The nanobody covered two neighboring features of its target, a STAS domain-containing protein from Nonomuraea: the N-terminal strand and one face of a helix.

Target sequence: MLRVTVRRDRSAVVVALKGELDLHTQPLAEDAFAQVLTETAPHPSGVIADLSELTFCDSTGLSALISARHRLAADGRPLVLAGVHDRVTQVLSLTGLDRVFGCYATVAEAASALDQDG

Starting nanobody: QVQLQESGGGLVQAGGSLRLSCAASEHTDSLNVVGWFRQAPGKEREFVAAIVLSVDRIYYADSVKGRFTISRDNAKRTQYLQMSSLKPEDTAVYYCAALPPNEISDGAKDFEYWGQGTQVTVSS

Computed backbone of the complex, before any changes:
Amino acid sequence: MLRVTVRRDRSAVVVALKGELDLHTQPLAEDAFAQVLTETAPHPSGVIADLSELTFCDSTGLSALISARHRLAADGRPLVLAGVHDRVTQVLSLTGLDRVFGCYATVAEAASALDQDG
Amino acid sequence: QVQLQESGGGLVQAGGSLRLSCAASEHTDSLNVVGWFRQAPGKEREFVAAIVLSVDRIYYADSVKGRFTISRDNAKRTQYLQMSSLKPEDTAVYYCAALPPNEISDGAKDFEYWGQGTQVTVSS
């Protein structure tokens, strides 16, 4: 089971993932990121994937993040990861995604990093 | 508050068809995920089908793929579950459900808005 929530945090959009992110649930994450792309964004803000409430993740589920990053970059929006902790860090390291994404412990840190890039 | 009302349930022989309807109140313009769950006696409520309206994505449970079709008439704020090739194991109370705006989920516990349910009984 996966619950995905989309919200604004200042100029950034936060996509929060709660529960299990795997082959079965990855389409839910993809749909949330696709929803972000259909909204009218007024400026080059960033998108933050909040992984802090993931209870399970594997490399197959995380593939949704790679696809989202590619599409968001084409729309001029960076995608960074927040809530990167022991379980999430392990899978990111095994997949090499920790070298692909900016990774932060908290949403606040991720949001600050996106602001400084402006 | 969002209000959902199901109709179309009933008794049908195995192999038959039914179409369920779910009408939503005028407060549904912000809904994004609408769908169907079912609960058989002695079992937990299980996901059947849903539409993610913002991206026009449809999901089906494996147990109903190829037999059930979900659709929506946006002008009437109504979604339909066309059930075909019905089996006795499809017997359940069917619930229309929706998520709050900006949420996407496949878990019943995450759905906030529920209809009262309509009984579908498939005889052998």
């Amino acid at each position: 089971m996966l619950r995905v929530t989309v919200r604004r945090d200042r100029s950034a959009v936060v996509v929060a993932l709660k529960g299990e992110l795997d082959l079965h649930t990855q389409p839910l994450a993809e749909d949330a990121f696709a929803q972000v792309l259909t909204e009218t964004a007024p400026h080059p803000s960033g998108v933050i994937a909040d992984l802090s409430e993931l209870t399970f993740c594997d490399s197959t589920g995380l593939s949704a993040l790679i696809s989202a990053r590619h599409r968001l970059a084409a729309d001029g929006r960076p995608l960074v990861l927040a809530g990167v902790h022991d379980r999430v860090t392990q899978v990111l390291s095994l997949t090499g995604l920790d070298r692909v994404f900016g990774c932060y412990a908290t949403v606040a840190e991720a949001a600050s990093a996106l602001d400084q890039d402006g | 508050q969002v209000q959902l009302q199901e109709s179309g349930g009933g008794l049908v022989q195995a192999g038959g068809s039914l179409r369920l309807s779910c009408a939503a109140s005028e407060h549904t313009d912000s809904l994004n995920v609408v769908g169907w769950f079912r609960q058989a006696p002695g079992k937990e409520r299980e996901f059947v089908a849903a539409i993610v309206l913002s991206v026009d994505r449809i999901y089906y449970a494996d147990s109903v793929k190829g037999r059930f079709t979900i659709s929506r008439d946006n002008a009437k704020r109504t979604q339909y579950l066309q059930m075909s090739s019905l089996k006795p194991e499809d017997t359940a109370v069917y619930y229309c459900a929706a998520l709050p705006p900006n949420e996407i989920s496949d878990g019943a516990k995450d759905f906030e808005y529920w209809g009262q349910g309509t009984q579908v009984t498939v005889s052998s």

Residues are numbered sequentially along each chain, not by an antibody scheme. In the starting model, the binder's CDR3 ran along the target strand from Leu2 to Val6 and reached onto the helix, while CDR1 and CDR2 met that helix between Pro27 and Gln35. Every structure here, and every gain, loss or lack of change, was computed rather than measured. All substitutions were in the binder, and each mutant was built on and compared with the best design so far.

## Mutant 1

Asparagine 32 to isoleucine was paired with arginine 57 to leucine. Asn32 had hydrogen-bonded to target Gln35, and Arg57 had formed a salt bridge with target Asp31. Computed binding went down. No reliable pose emerged, perhaps because hydrocarbon side chains could replace neither polar interaction.

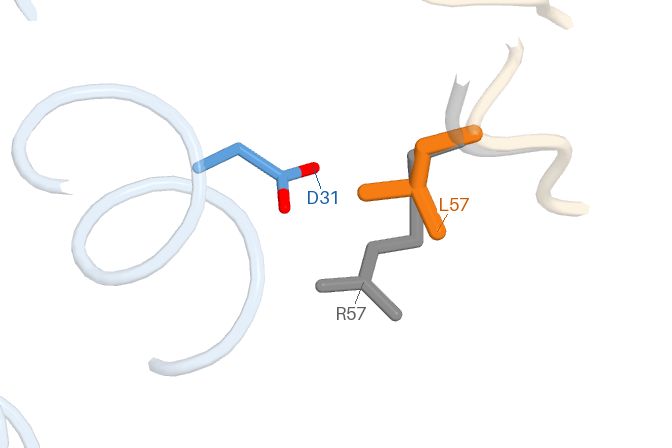
Arginine 57 (gray) to leucine (orange), overlaid on the earlier pose beside target Asp31 (blue). Dashes in these pictures mark polar contacts in a single prediction; the text counts only contacts that most of the models share.

## Mutant 2

Asparagine 32 to lysine and serine 54 to lysine replaced two hydrogen-bond partners of target Gln35. Predicted binding was greatly reduced. The binder could not be placed with confidence; two long, positive side chains may have been hard to fit around one glutamine.

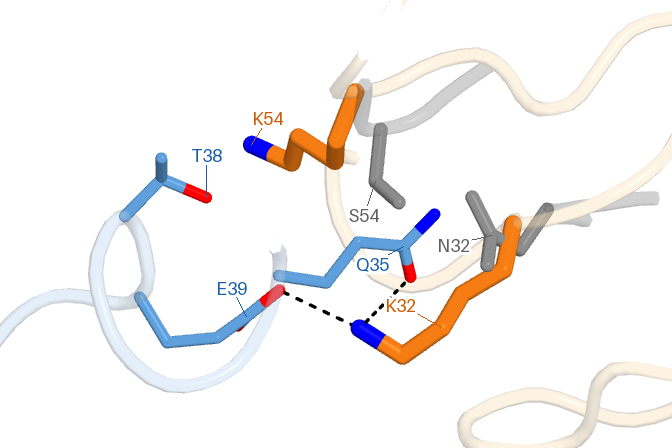
Serine 54 and asparagine 32 to lysine, with target Gln35, Thr38 and Glu39.

## Mutant 3

Arginine 57 to tyrosine came with tyrosine 59 to phenylalanine. Both original residues had bonded to target Asp31, and Tyr59 had also hydrogen-bonded to the target's Pro27 backbone and rested against Pro27 and Leu28. The calculation strongly disfavored the pair. The pose was uncertain, plausibly because the salt bridge and the Tyr59 hydroxyl disappeared together.

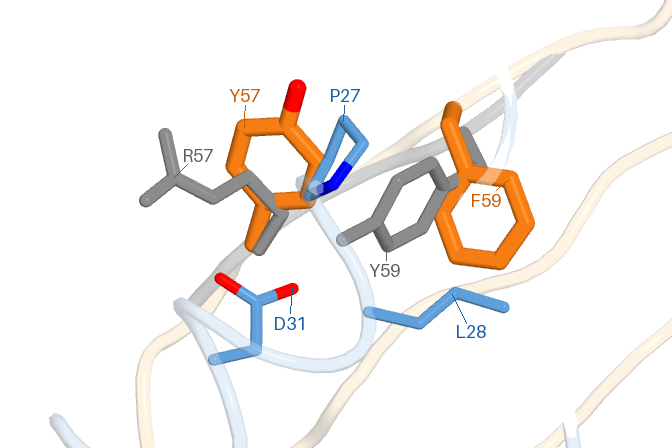
Tyrosine 59 to phenylalanine and arginine 57 to tyrosine, overlaid on the earlier pose with target Pro27, Leu28 and Asp31.

## Mutant 4

Serine 54 to phenylalanine altered a partner of target Gln35, while glutamate 103 to serine replaced a residue that had salt-bridged target Arg3 and touched Thr5. This was predicted to impair binding severely. No dependable pose was found, and removing polar anchors from both helix and strand may have been responsible.

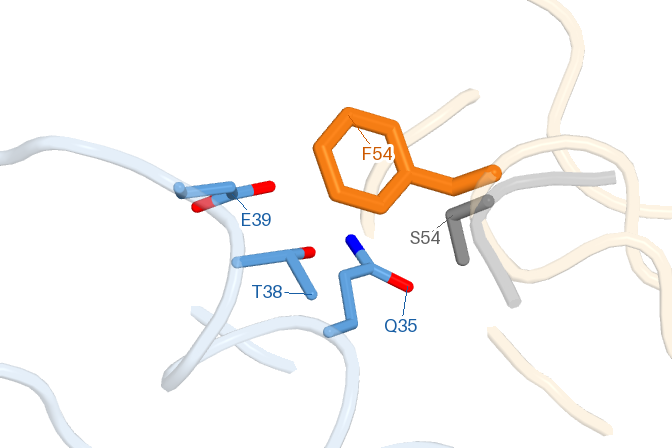
Serine 54 to phenylalanine, with target Gln35, Thr38 and Glu39.

## Mutant 5

Serine 54 to arginine and arginine 57 to serine exchanged the side chains facing target Gln35 and Asp31. Predicted binding improved, and both substitutions were carried forward. Arg54 lay against Gln35 without a hydrogen bond, Ser57 hydrogen-bonded to Asp31, and binder Asn102 lost its packing against target Val6. A small hydroxyl apparently sufficed beside the aspartate, although neither substitution could be credited alone.

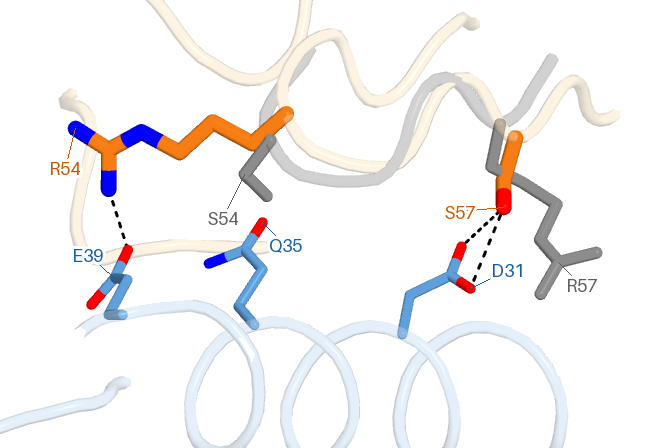
Serine 54 to arginine and arginine 57 to serine, with target Asp31, Gln35 and Glu39.

## Mutant 6

Valine 55 to asparagine accompanied aspartate 106 to methionine. Val55 had covered target Asp31, Ala34 and Gln35; Asp106 had touched target Met1 and Leu28 and hydrogen-bonded to the Leu2 backbone. Computed binding went down sharply. No convincing pose remained, possibly because polar asparagine suited the patch around Ala34 poorly.

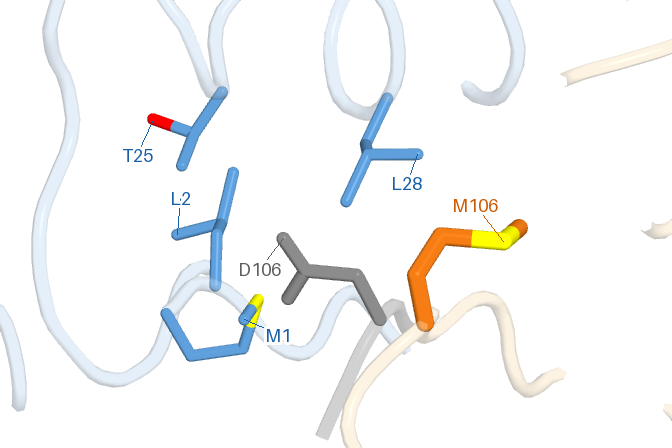
Aspartate 106 to methionine, with target Met1, Leu2, Thr25 and Leu28.

## Mutant 7

Arginine 54 to serine restored the original residue beside target Gln35, and proline 101 to lysine changed a position with no persistent target contact. The calculation favored this mutant, which became the best design so far. Ser54 regained its hydrogen bond to Gln35, which Lys101 only grazed. The restored bond or a loop freed from proline's constraint could have helped.

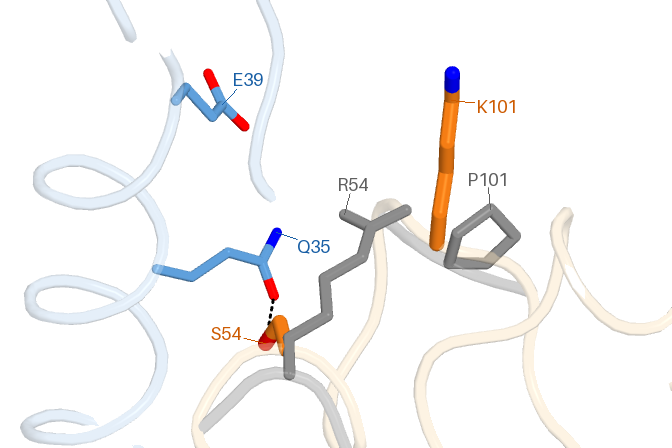
Arginine 54 to serine and proline 101 to lysine, with target Gln35 and Glu39.

## Mutant 8

Aspartate 56 to glycine and glutamate 112 to alanine removed two acidic side chains, neither in steady contact with the target. The result was expected to be a much weaker binder. The pose shifted, and binder Asp106 lost its hydrogen bond to the target's Leu2 backbone. Neither new residue made a lasting contact, so the cause was probably indirect.

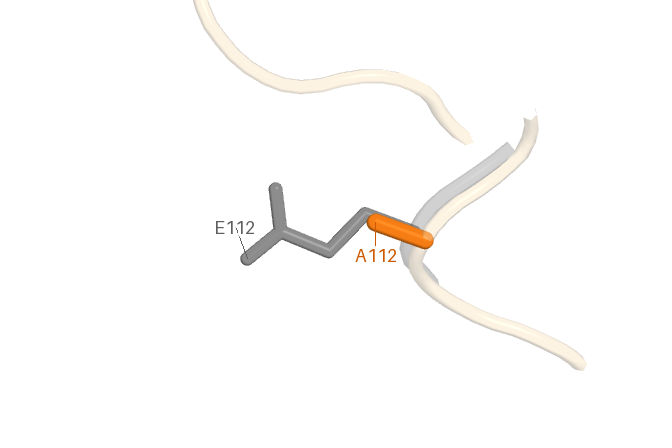
Glutamate 112 to alanine, with no target residue near enough to draw.

## Mutant 9

Serine 57 to isoleucine and serine 105 to valine replaced residues that had hydrogen-bonded to target Asp31 and leaned on target Arg3, respectively. Predicted binding was greatly reduced, and the pose was unresolved. As in mutant 1, a hydrocarbon at position 57 may have been a poor neighbor for the carboxylate.

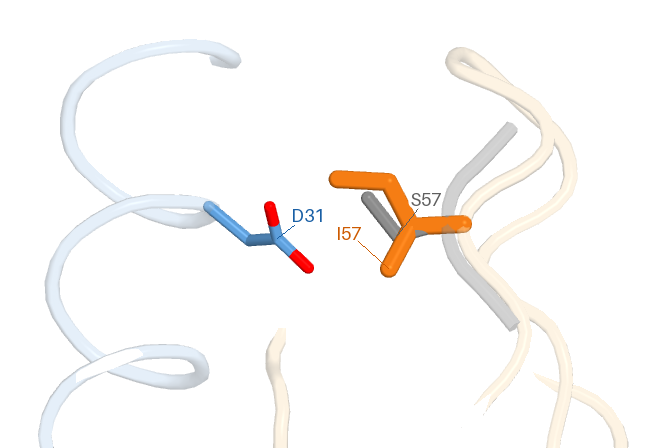
Serine 57 to isoleucine, overlaid on the earlier pose beside target Asp31.

## Mutant 10

Aspartate 106 to tryptophan was combined with aspartate 110 to tyrosine. Asp106 had contacted target Met1, Leu2 and Leu28, and Asp110 had lain against target Arg3. Computed binding went down. Trp106 kept only the Leu28 contact, while Tyr110 spread over target Met1, Leu2, Arg3 and Lys18. The wider coverage may not have repaid the loss of negative charge near Arg3.

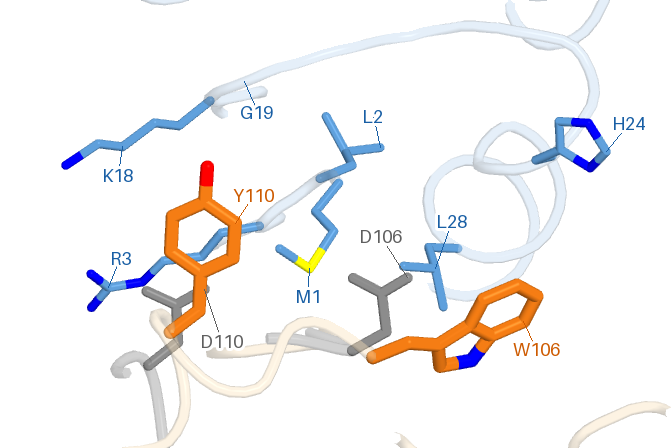
Aspartate 106 to tryptophan and aspartate 110 to tyrosine, with target residues including Met1, Arg3, Lys18 and Leu28.

## Mutant 11

Aspartate 106 to leucine changed the same neighbor of target Met1, Leu2 and Leu28, alongside glutamate 112 to alanine, outside the interface. The pair was predicted to improve binding greatly, and both were kept. Leu106 rested on Leu28 alone, and Ala112 made no steady contact. Leucine probably matched that hydrophobic spot better than a carboxylate had, though a contribution from Ala112 could not be excluded.

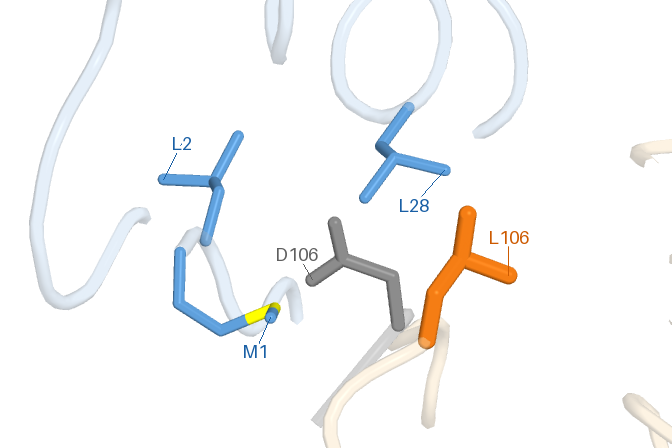
Aspartate 106 to leucine, with target Met1, Leu2 and Leu28.

## Mutant 12

Serine 54 to threonine and valine 55 to tryptophan enlarged two residues touching target Gln35; Val55 had also met Asp31 and Ala34. The mutant was strongly disfavored by the calculation. Thr54 preserved the serine's contacts, whereas Trp55 traded Gln35 for target Thr38. The indole's bulk seemed the likelier problem, but it was not tested alone.

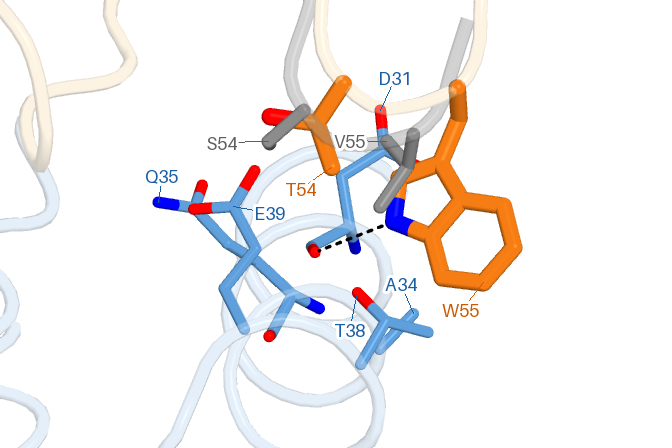
Valine 55 to tryptophan and serine 54 to threonine, with target Asp31, Ala34, Gln35, Thr38 and Glu39.

## Mutant 13

Glutamate 103 to glutamine and aspartate 110 to glutamine neutralized the salt-bridge partner of target Arg3 and a second acid lying against it. Predicted binding was reduced. Both glutamines hydrogen-bonded to Arg3, and binder Ser105 gained a bond to the target's Leu2 backbone. Neutral hydrogen bonds apparently could not replace the charge attraction.

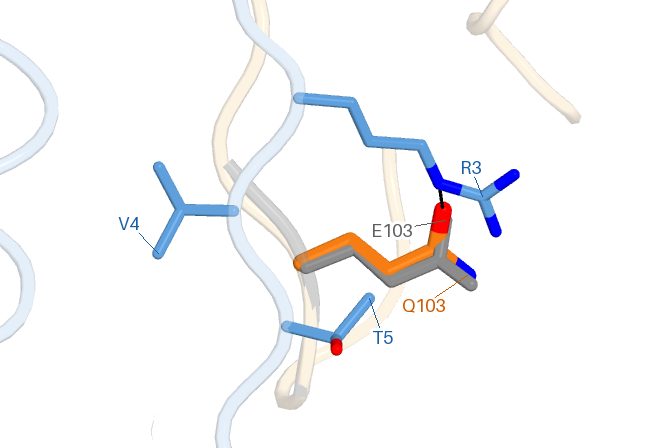
Glutamate 103 to glutamine, with target Arg3, Val4 and Thr5.

## Mutant 14

Serine 57 to tyrosine and glutamate 103 to tryptophan put aromatic rings in place of the polar partners of target Asp31 and Arg3. Computed binding went down steeply. No trustworthy pose was obtained; added bulk and the missing salt bridge were both plausible causes.

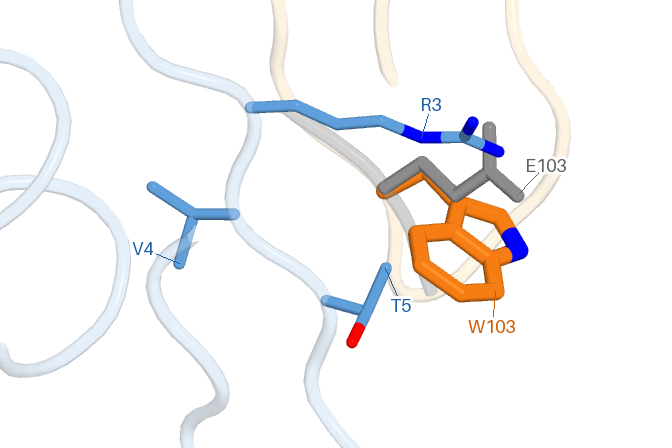
Glutamate 103 to tryptophan, overlaid on the earlier pose with target Arg3, Val4 and Thr5.

## Mutant 15

Asparagine 102 to aspartate was made with aspartate 110 to threonine. Asn102 had shared a backbone hydrogen bond with target Val6, and Asp110 had touched target Arg3. This was predicted to impair binding. Both contacts survived, Asp102 added packing against Val6, and binder Ser105 bonded to the target's Leu2 backbone. However, Asp102 sat near target Glu39, so repulsion there and weaker attraction to Arg3 may have outweighed those additions.

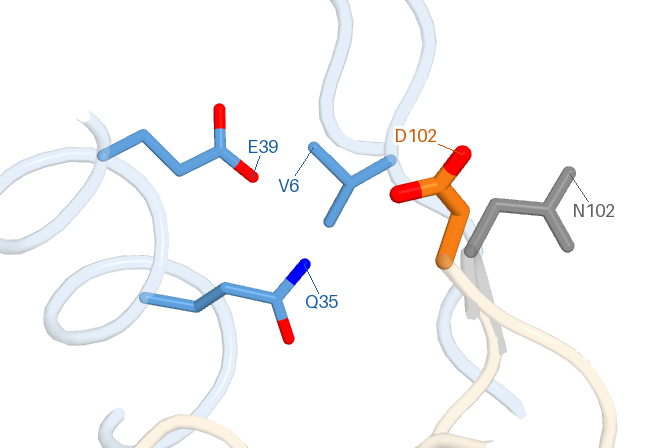
Asparagine 102 to aspartate, with target Val6, Gln35 and Glu39.

## Mutant 16

Isoleucine 104 to tryptophan came with glycine 107 to valine. Ile104 had paired backbones with target Val4 and nestled against Leu28, Asp31 and Ala32; Gly107 had just brushed target Met1. Predicted binding was essentially unchanged, and neither substitution was kept. Trp104 retained the backbone bond and touched target Val4, Val6, Leu28, Ala32 and Gln35, while Val107 met Met1. Binder Asn102 gained contacts with Val6 and Gln35, but binder Asn32 and Val55 lost helix contacts, so the effects may have cancelled.

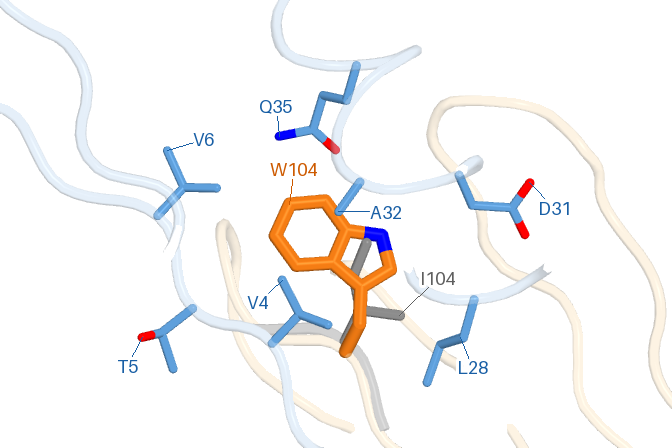
Isoleucine 104 to tryptophan, with target residues including Val4, Val6, Leu28, Ala32 and Gln35.

## Mutant 17

Asparagine 102 to isoleucine and serine 105 to threonine changed the backbone partner of target Val6 and a neighbor of target Arg3. The mutant was expected to be a weaker binder. Both contacts persisted, and Thr105 added a hydrogen bond to the target's Leu2 backbone, so the contacts did not explain the decline.

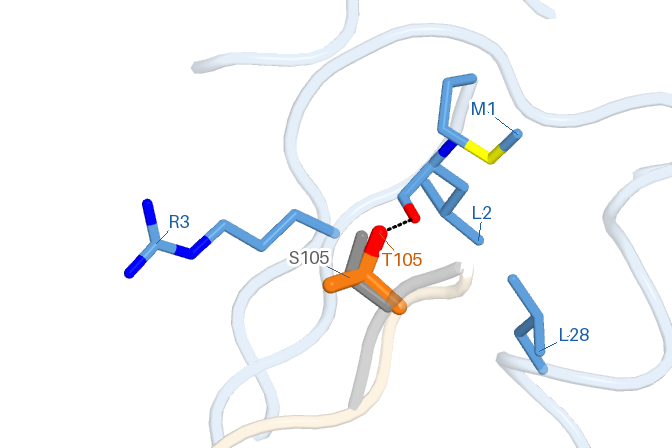
Serine 105 to threonine, with target Met1, Leu2, Arg3 and Leu28.

## What the predictions favored

Mutant 11 was the best design overall, with predicted binding far above that of the start. It carried arginine 57 to serine, proline 101 to lysine, aspartate 106 to leucine and glutamate 112 to alanine.

Final sequence: QVQLQESGGGLVQAGGSLRLSCAASEHTDSLNVVGWFRQAPGKEREFVAAIVLSVDSIYYADSVKGRFTISRDNAKRTQYLQMSSLKPEDTAVYYCAALPKNEISLGAKDFAYWGQGTQVTVSS

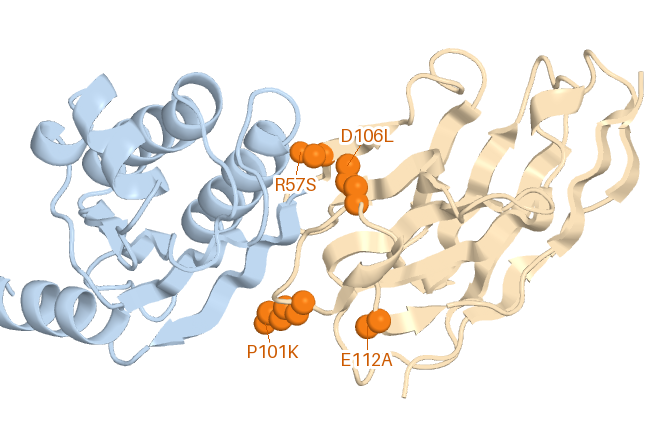
The final complex, with the target pale blue, the binder pale orange and the side chains that differ from the start as orange spheres.

Because substitutions came in pairs, preferences at single positions remained inferences. Along the target strand, the confidently modelled interface relied on backbone hydrogen bonds from binder Asn102 and Ile104 to target Val6 and Val4, and the predictions favored acidic residues at binder positions 103 and 110 beside target Arg3. Around target Leu28 they favored hydrophobic binder side chains: leucine at 106 and isoleucine at 104, where tryptophan was also tolerated.

Elsewhere on the helix, they favored hydroxyls at binder positions 57 and 59 for target Asp31, small hydrogen-bonding residues at 32 and 54 for target Gln35, and a compact valine at 55 over target Ala34. They disfavored designs with hydrophobic or aromatic residues at 57, a polar or bulky residue at 55, an acid near target Glu39, or less negative charge around target Arg3, even when new contacts appeared.